# Fitting a nanobody to the helices of a DUF1700 protein

The target is a DUF1700 domain-containing protein from Pediococcus acidilactici, possibly just one domain of it. The site is a helical surface mixing aromatic, aliphatic and charged side chains, and the binder is a nanobody. Structures and binding effects here are all computed from modelled interfaces, not measured.

Target: MHEYIDELKSHLTELTAEEQLDVINFYTEYLADAGIETYAAAVDKLGTPVQLARKVLADYSIKASQTMDDTCAQT

Starting binder: QVQLQESGGGLVQAGGSLRLSCAASGSILFVKSRGWYRQAPGKQRELLASISSDGSTNYADSVKDRFTISRDNAKNTVYLQINSLKPEDTAVYYCNSVRSGTPGARLTYWGQGTQVTVSS

Computed backbone of the complex, before any changes:
Amino acid sequence: MHEYIDELKSHLTELTAEEQLDVINFYTEYLADAGIETYAAAVDKLGTPVQLARKVLADYSIKASQTMDDTCAQT
Amino acid sequence: QVQLQESGGGLVQAGGSLRLSCAASGSILFVKSRGWYRQAPGKQRELLASISSDGSTNYADSVKDRFTISRDNAKNTVYLQINSLKPEDTAVYYCNSVRSGTPGARLTYWGQGTQVTVSS
């Protein structure tokens, strides 16, 4: 499990450290809540770390405008 | 790590009103919706109202003319105004927060609930 998350983090270097932490904490919690304990099961659910990172970065690229999420309604 | 805390419940006479609050702590990233539910003894938990990240609201038909959901993003708090209370509204009221991330990962967080008791 740590292997999956560590690999995911390694592909998020374009994000700020705060953004990386938010992403990592979310998917760590999701996998634990879903009872997913193996690398293979995580890949089955979320895709490979590279694939997941690409999707996450695409979402952040859409939000790369200066809008703060507290009142975000445009994305 | 999102924690939710409900407040504002209590004992109230029929016809009265209460304003329930649900303060959230932790990251607001990936929040898809916040909602209010209730559960009376021996019954299933039922959805009362929800508010989406874009501000859209949704209400159960049974309460839509009496209950109003709202939010204060600066305080990371959602509210449920509950008016014209009836004894059948007696229940534990829960708030939730749904976080959603690609490719469809979801996390749902629940508060511990606040008791609303409506006397006749």

Numbering is sequential along each chain, without antibody conventions. Every substitution is in the binder, and each variant is compared with the parent sequence, the best design so far.

## CDR3 and the aromatic patch

Problem: Binder G101, in CDR3, only grazes target F26 and Y27. What happens to predicted affinity when G to R at position 101 is introduced?

Solution: Predicted affinity rises sharply, and this becomes the parent sequence. R101 forms a salt bridge with target D22, hydrogen bonds to Y60 and lies against V23, F26 and Y27. The binder shifts: its F30 leaves target V23 and F26 for D59 and Y60, and its L29 leaves D22. Arginine likely suits this spot because its stem covers nonpolar surface while its tip reaches polar partners.

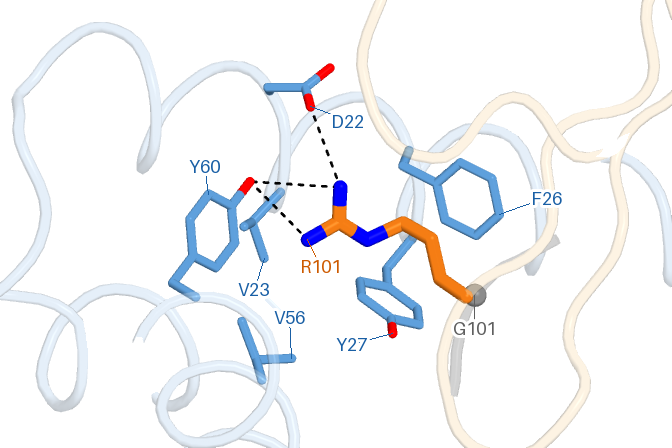
G to R at position 101 near target D22, F26 and Y60, with the old side chain gray, the new one orange and target residues blue. Each close-up shows one of several predicted models, with close polar atoms joined by dashes; some don't hold up in repeat predictions, and the text doesn't count them.

Problem: Binder S27, in CDR1, hydrogen bonds to target D22, while A105, in CDR3, rests against F26 and Y30. Verdict on S to H at position 27 with A to F at position 105?

Solution: Strongly detrimental, by prediction, with no dependable pose. Either larger side chain could crowd a close contact.

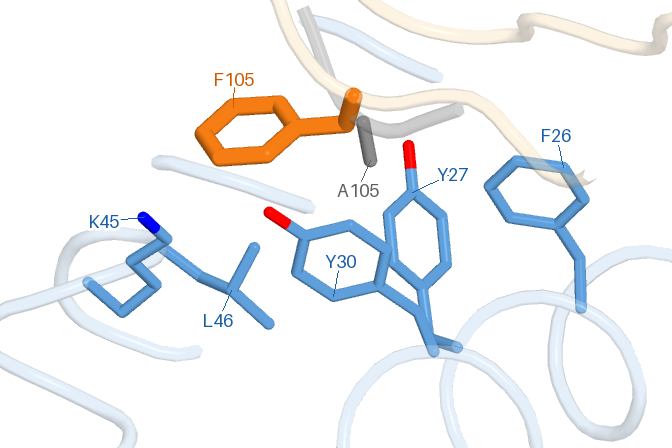
A to F at position 105 beside target F26, Y27 and Y30.

Problem: Next to binder A105, L107 spans target F26, E29, Y30 and D33. Tell me plainly whether A to V at position 105 with L to I at position 107 helps or harms predicted binding.

Solution: It harms predicted binding badly, and the placement is uncertain. Both new residues branch near the backbone, which may be awkward against the helix.

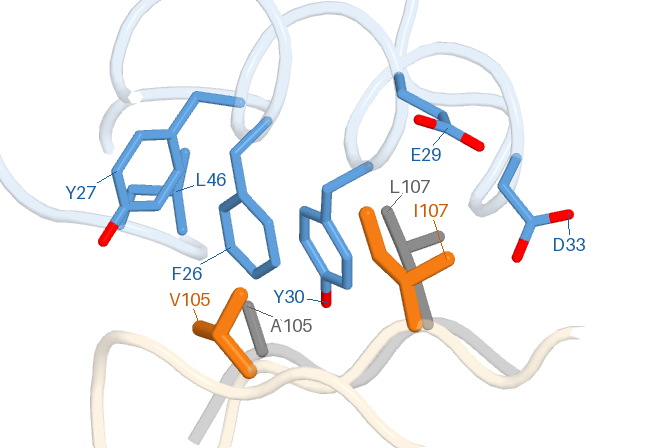
A to V at position 105 and L to I at position 107 near target F26, E29 and Y30.

Problem: Binder R101 links target D22 and Y60 across V23, F26 and Y27. For the variant with R to W at position 101, which way does predicted binding move?

Solution: Steeply downward in the model, which finds no reliable pose. Tryptophan offers ample nonpolar surface but cannot form the salt bridge, and its rigid rings may not fit.

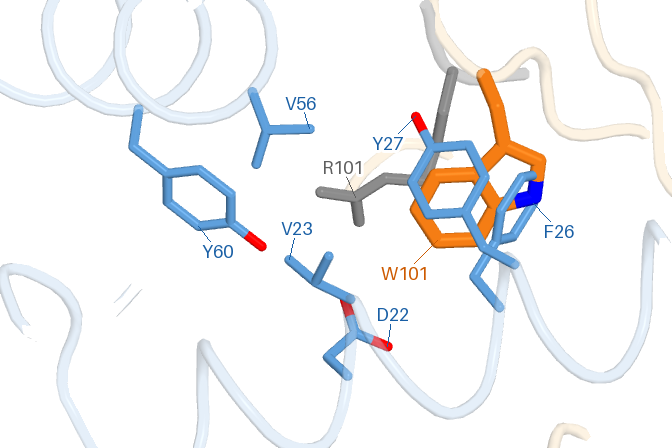
R to W at position 101, overlaid on the parent pose, near target D22, F26 and Y60.

## CDR1 and the flanks of CDR3

Problem: Binder F30, in CDR1, leans on target D59, Y60 and K63. I'd be obliged if you could tell me whether F to Y at position 30 improves predicted affinity.

Solution: No, predicted affinity drops. The binder shifts, and the ring keeps D59 and Y60 but loses K63. The added hydroxyl gains no hydrogen bond to the target, so it may be costly to accommodate.

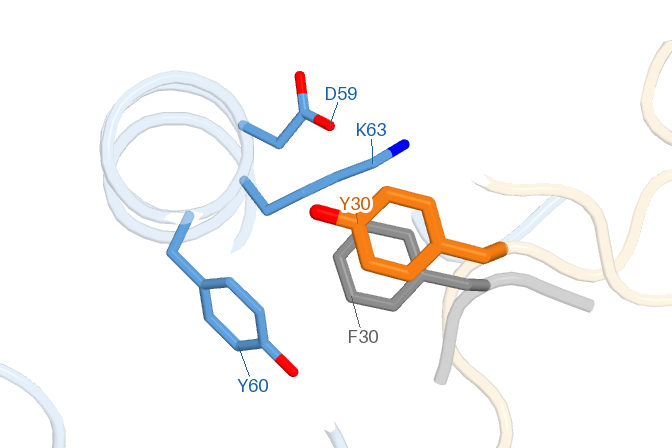
F to Y at position 30 beside target D59, Y60 and K63.

Problem: Binder A105 meets target F26 and Y30, while R106 just brushes Y30. If you don't mind my asking, does A to I at position 105 with R to F at position 106 reduce the predicted hold?

Solution: Yes, the predicted hold is greatly reduced, with no settled pose. Crowding at 105 is plausible, but either substitution could be responsible.

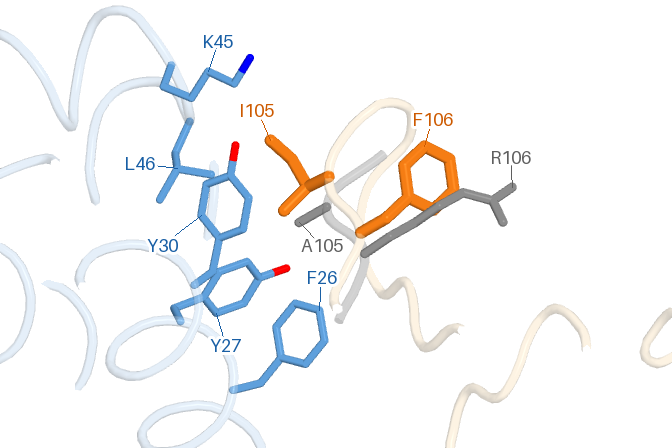
A to I at position 105 and R to F at position 106 near target F26 and Y30.

Problem: Binder R106 skims target Y30, and L107 covers F26, E29, Y30 and D33. What happens to predicted affinity with R to F at position 106 and L to S at position 107?

Solution: Predicted affinity falls sharply, and the binder cannot be placed with confidence. Serine would likely leave the aromatic patch uncovered, though the phenylalanine may also contribute.

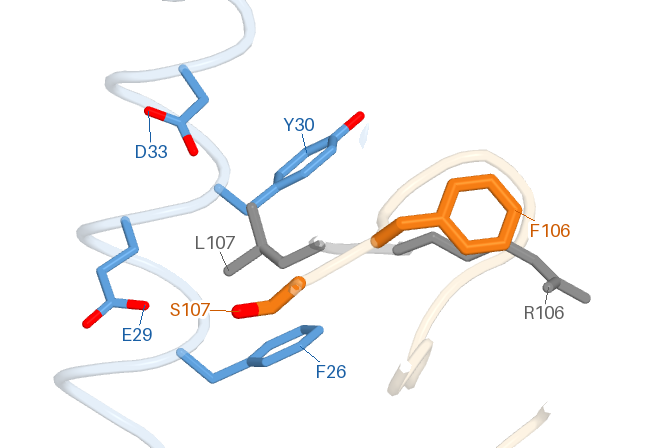
R to F at position 106 and L to S at position 107 near target F26, E29 and Y30.

## The surface around target D22 and Y60

Problem: Binder R101 pairs with target D22 and hydrogen bonds to Y60. Verdict on R to K at position 101?

Solution: Strongly detrimental in the model, with no trustworthy pose. Charge alone seems insufficient: lysine is shorter and lacks the flat, branched tip that lets arginine engage both partners.

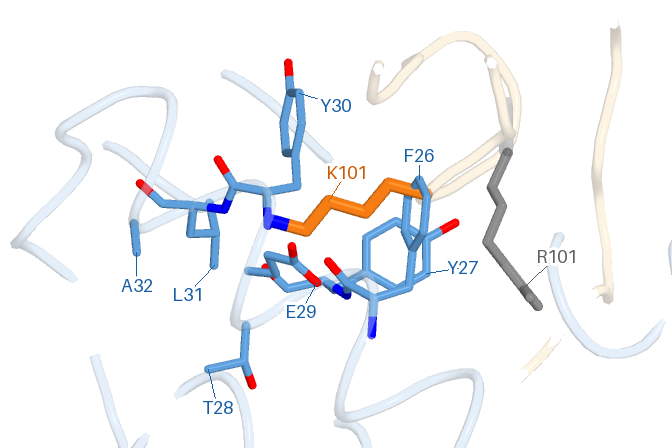
R to K at position 101, overlaid on the parent pose, with target F26, Y27 and Y30.

Problem: Binder R99 and R101, both in CDR3, each form a salt bridge with target D22 and touch F26. Tell me plainly whether R to E at position 99 with R to F at position 101 helps or harms predicted binding.

Solution: It harms predicted binding severely, leaving the pose unresolved. Neither replacement can pair with D22, and glutamate would probably repel it.

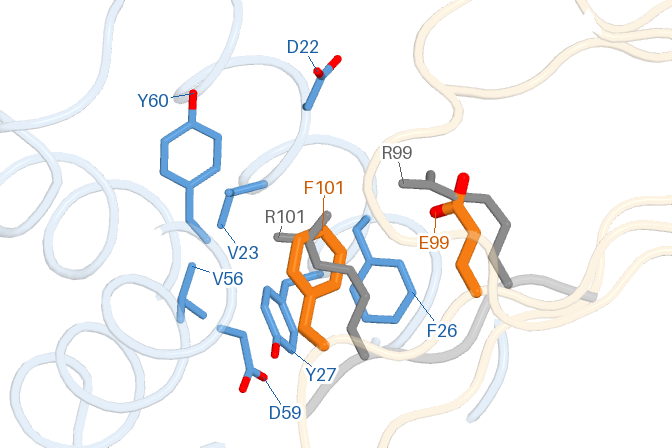
R to E at position 99 and R to F at position 101 near target D22, F26 and Y60.

Problem: Binder F30 contacts target D59, Y60 and K63. For the variant with F to P at position 30, which way does predicted binding move?

Solution: Far downward by prediction, and no convincing pose emerges. Proline removes the aromatic ring and constrains the backbone, possibly distorting CDR1.

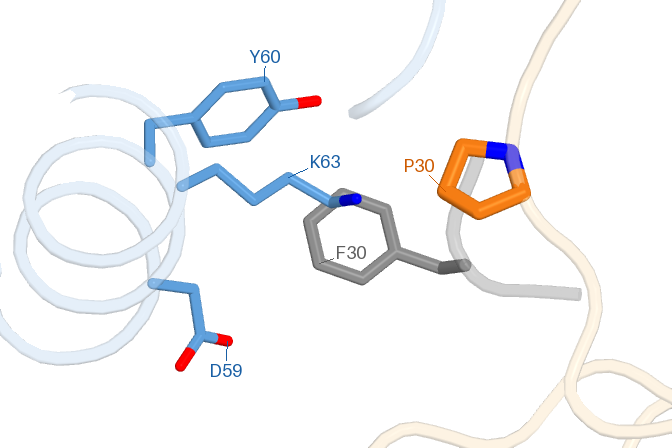
F to P at position 30, overlaid on the parent pose, beside target D59, Y60 and K63.

## Along CDR3 and beside it

Problem: Binder L107 lies across target F26, E29, Y30 and D33. Could you kindly tell me whether L to I at position 107, alone, improves predicted affinity?

Solution: No, predicted affinity is about steady, and the parent sequence stays. Isoleucine keeps F26, E29 and Y30, losing only D33. That points to valine at 105 as the likely problem in the earlier pairing.

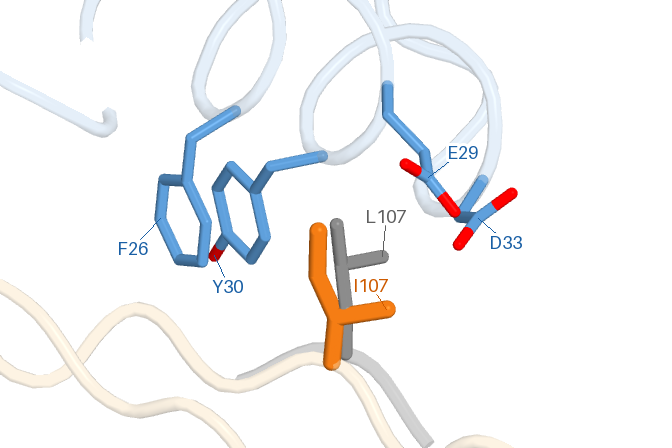
L to I at position 107 beside target F26, E29, Y30 and D33.

Problem: Binder I28, in CDR1, has no consistent target contact. In CDR3, T102 touches target K55 and V56 and makes a backbone hydrogen bond to Y27, while P103 touches L46. May I ask whether I to R at position 28, T to A at position 102 and P to G at position 103 together reduce the predicted hold?

Solution: No, the predicted hold becomes firmer, and all three are carried forward. A102 keeps Y27 and K55, G103 skims K45, L46 and L52, and R28 grazes C72 and T75. Binder A105 gains target Y27, so a slimmer loop may settle better, though no substitution can be credited individually.

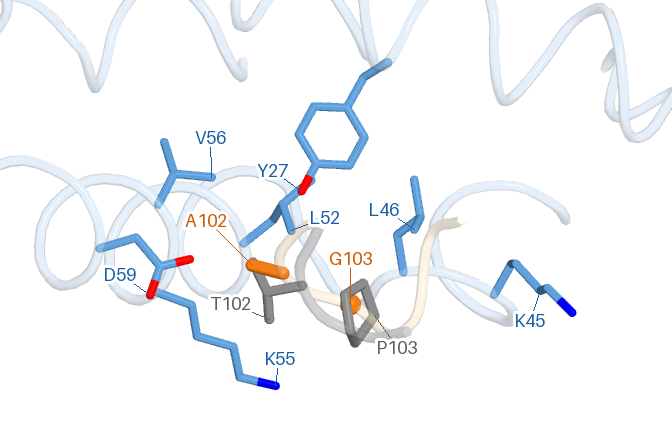
T to A at position 102 and P to G at position 103 near target Y27, L46 and K55.

Problem: Binder R99 and R101 still share target D22 and F26. What happens to predicted affinity with R to P at position 99 and R to G at position 101?

Solution: Predicted affinity plunges, with no clear pose. Losing the salt bridges is a likely cause, and proline may also bend the loop.

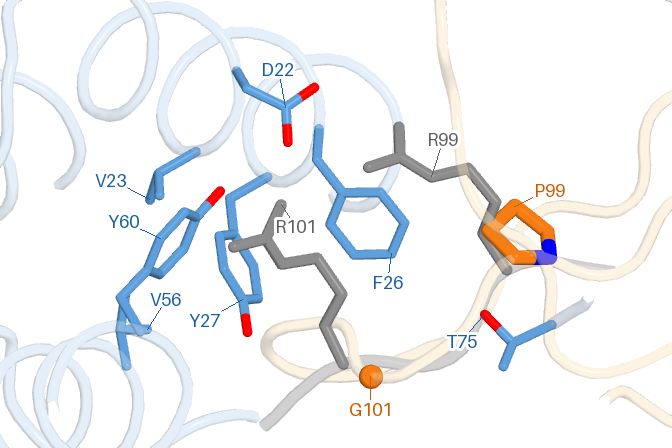
R to P at position 99 and R to G at position 101, overlaid on the parent pose, near target D22 and F26.

Problem: Binder R106 makes only glancing contact with target Y30. Verdict on R to E at position 106?

Solution: Neutral by prediction, so it is not kept. E106 brushes F26 and Y30, while binder Q1 loses its backbone hydrogen bond to target E29 and binder L29 leaves C72. Tolerating a charge reversal suggests that this side chain mostly faces solvent.

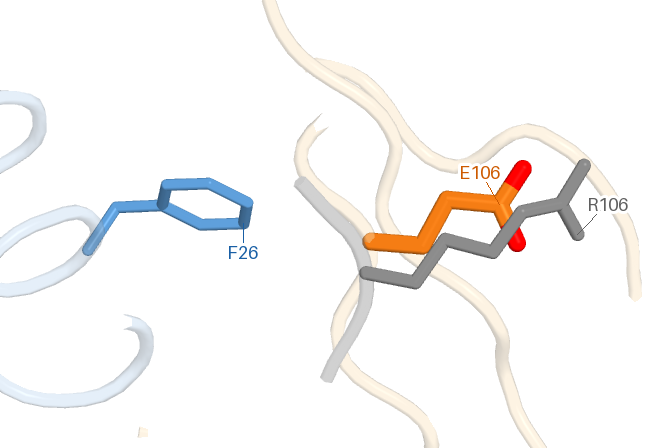
R to E at position 106 near target F26.

Problem: Binder V31, in CDR1, has no lasting target contact, while A105 nestles against target F26, Y27 and Y30. Tell me plainly whether V to L at position 31 with A to V at position 105 helps or harms predicted binding.

Solution: It harms predicted binding greatly. L31 stays clear of the target and V105 keeps the same neighbours, but the binder shifts, loosening its contacts with target E29, D33 and Y60. Valine may wedge the surfaces apart, although an indirect effect of L31 remains possible.

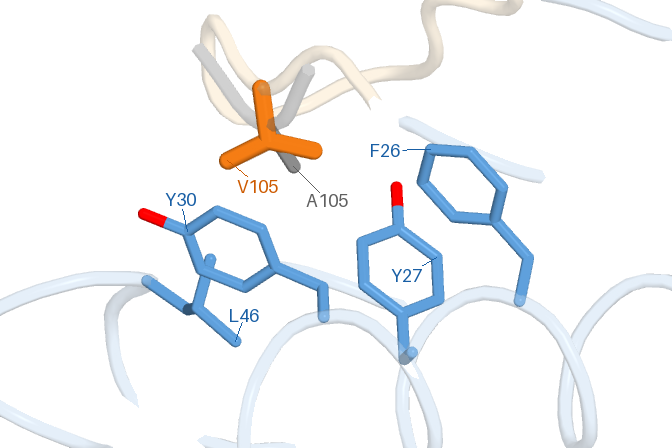
A to V at position 105 against target F26, Y27 and Y30.

## The rim and the centre

Problem: Binder L29, in CDR1, touches target C72, and Y109, in CDR3, rests against and hydrogen bonds to target E29. For the variant with L to Q at position 29 and Y to F at position 109, which way does predicted binding move?

Solution: Upward: predicted binding improves, giving a new parent sequence. Q29 hydrogen bonds to target Y60, while F109 only grazes E29. Binder R101 and L107 lose packing against target Y60 and D33, respectively. The new hydrogen bond may outweigh these losses, but neither substitution is tested alone.

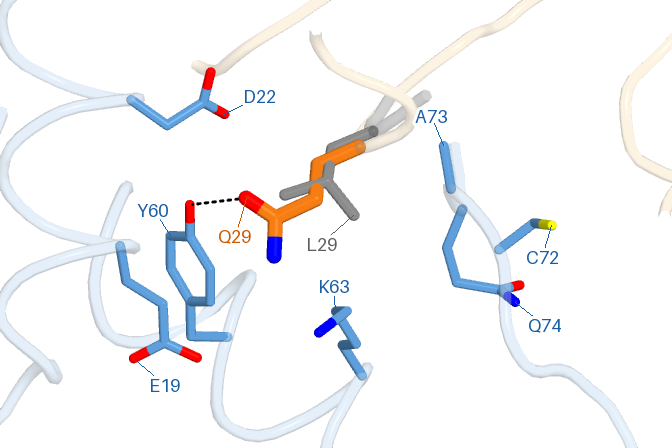
L to Q at position 29 near target Y60, K63 and C72.

Problem: Binder R101 still bridges target D22 and Y60, the latter now shared with Q29. I'd be obliged to know whether R to K at position 101 improves predicted affinity in this setting.

Solution: No, predicted affinity drops steeply and the pose is again uncertain. Arginine's shape appears to matter here too.

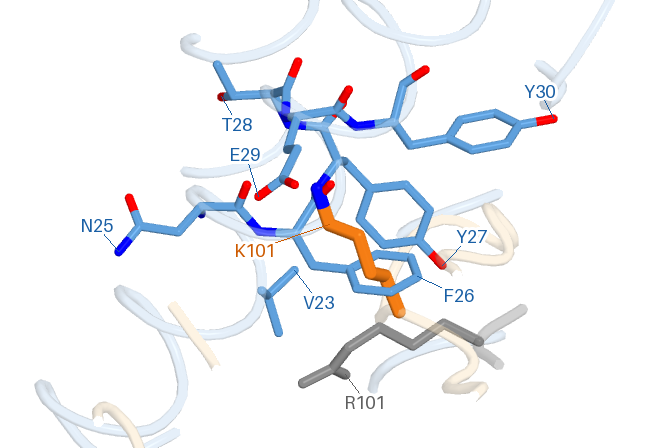
R to K at position 101, overlaid on the parent pose, with target V23, F26 and Y27.

Problem: Binder F30 rests against target D59 and Y60, while A102 touches K55 and hydrogen bonds to Y27 through its backbone. If I may ask, does F to G at position 30 with A to D at position 102 reduce the predicted hold?

Solution: Yes, the predicted hold is much reduced, with no credible pose. Glycine removes the ring, and aspartate may bury a charge, so either could be to blame.

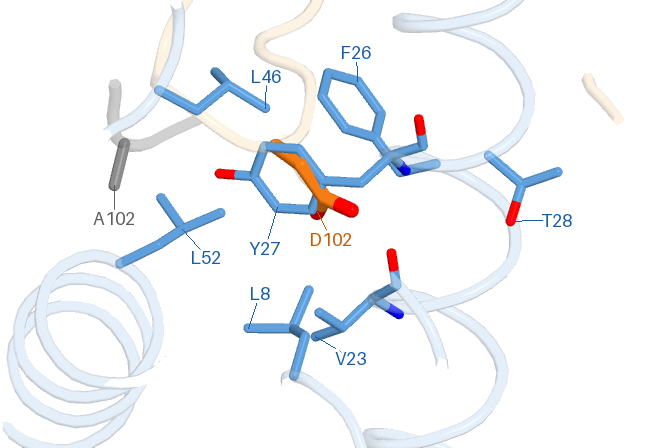
A to D at position 102, overlaid on the parent pose, near target Y27, L46 and L52.

Problem: Binder Q29 bonds to target Y60, R101 joins D22 and Y60, and A102 meets Y27 and K55. What happens to predicted affinity with Q to I at position 29, R to G at position 101 and A to T at position 102?

Solution: Predicted affinity falls a long way. I29 touches Y60 without a hydrogen bond, G101 merely skims F26 and Y27, and T102 adds L52. The binder shifts, its R99 losing the D22 salt bridge and its F30 moving to target F26 and Y27. This resembles the starting arrangement, suggesting that R101 sets the pose, though the substitutions are not separated.

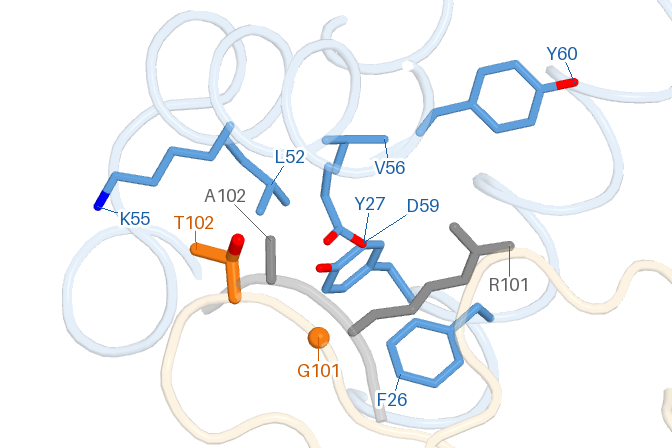
R to G at position 101 and A to T at position 102 near target F26, Y27 and K55.

## What the target wants

The best design overall carries R28, Q29, R101, A102, G103 and F109. It is predicted to bind far better than the starting sequence, with a confidently modelled interface.

Final binder: QVQLQESGGGLVQAGGSLRLSCAASGSRQFVKSRGWYRQAPGKQRELLASISSDGSTNYADSVKDRFTISRDNAKNTVYLQINSLKPEDTAVYYCNSVRSRAGGARLTFWGQGTQVTVSS

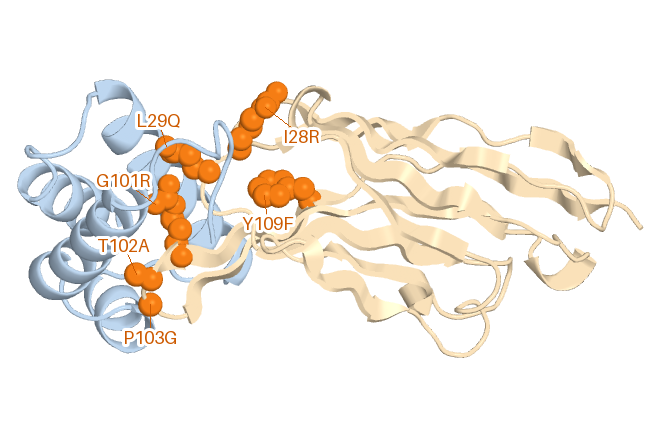
The final complex, with the target pale blue, the binder pale orange and side chains that differ from the start shown as orange spheres.

Above all, the predictions favor arginine at binder position 101, reaching across target V23, F26 and Y27 to D22 and Y60. Binder R99 and S27 also engage D22. Around target Y60, phenylalanine is preferred at binder position 30, and glutamine at 29 supplies a hydrogen bond.

The target's aromatic patch appears to suit alanine at binder position 105 and leucine or isoleucine at 107. Small residues at 102 and 103 work as part of a combination, preserving the backbone hydrogen bond to target Y27, while 106 tolerates either charge.

The predictions argue against replacing R101, even with lysine, and against tyrosine or proline at 30. Extra bulk at 105 also looks worth avoiding, although it is only ever tried alongside other substitutions.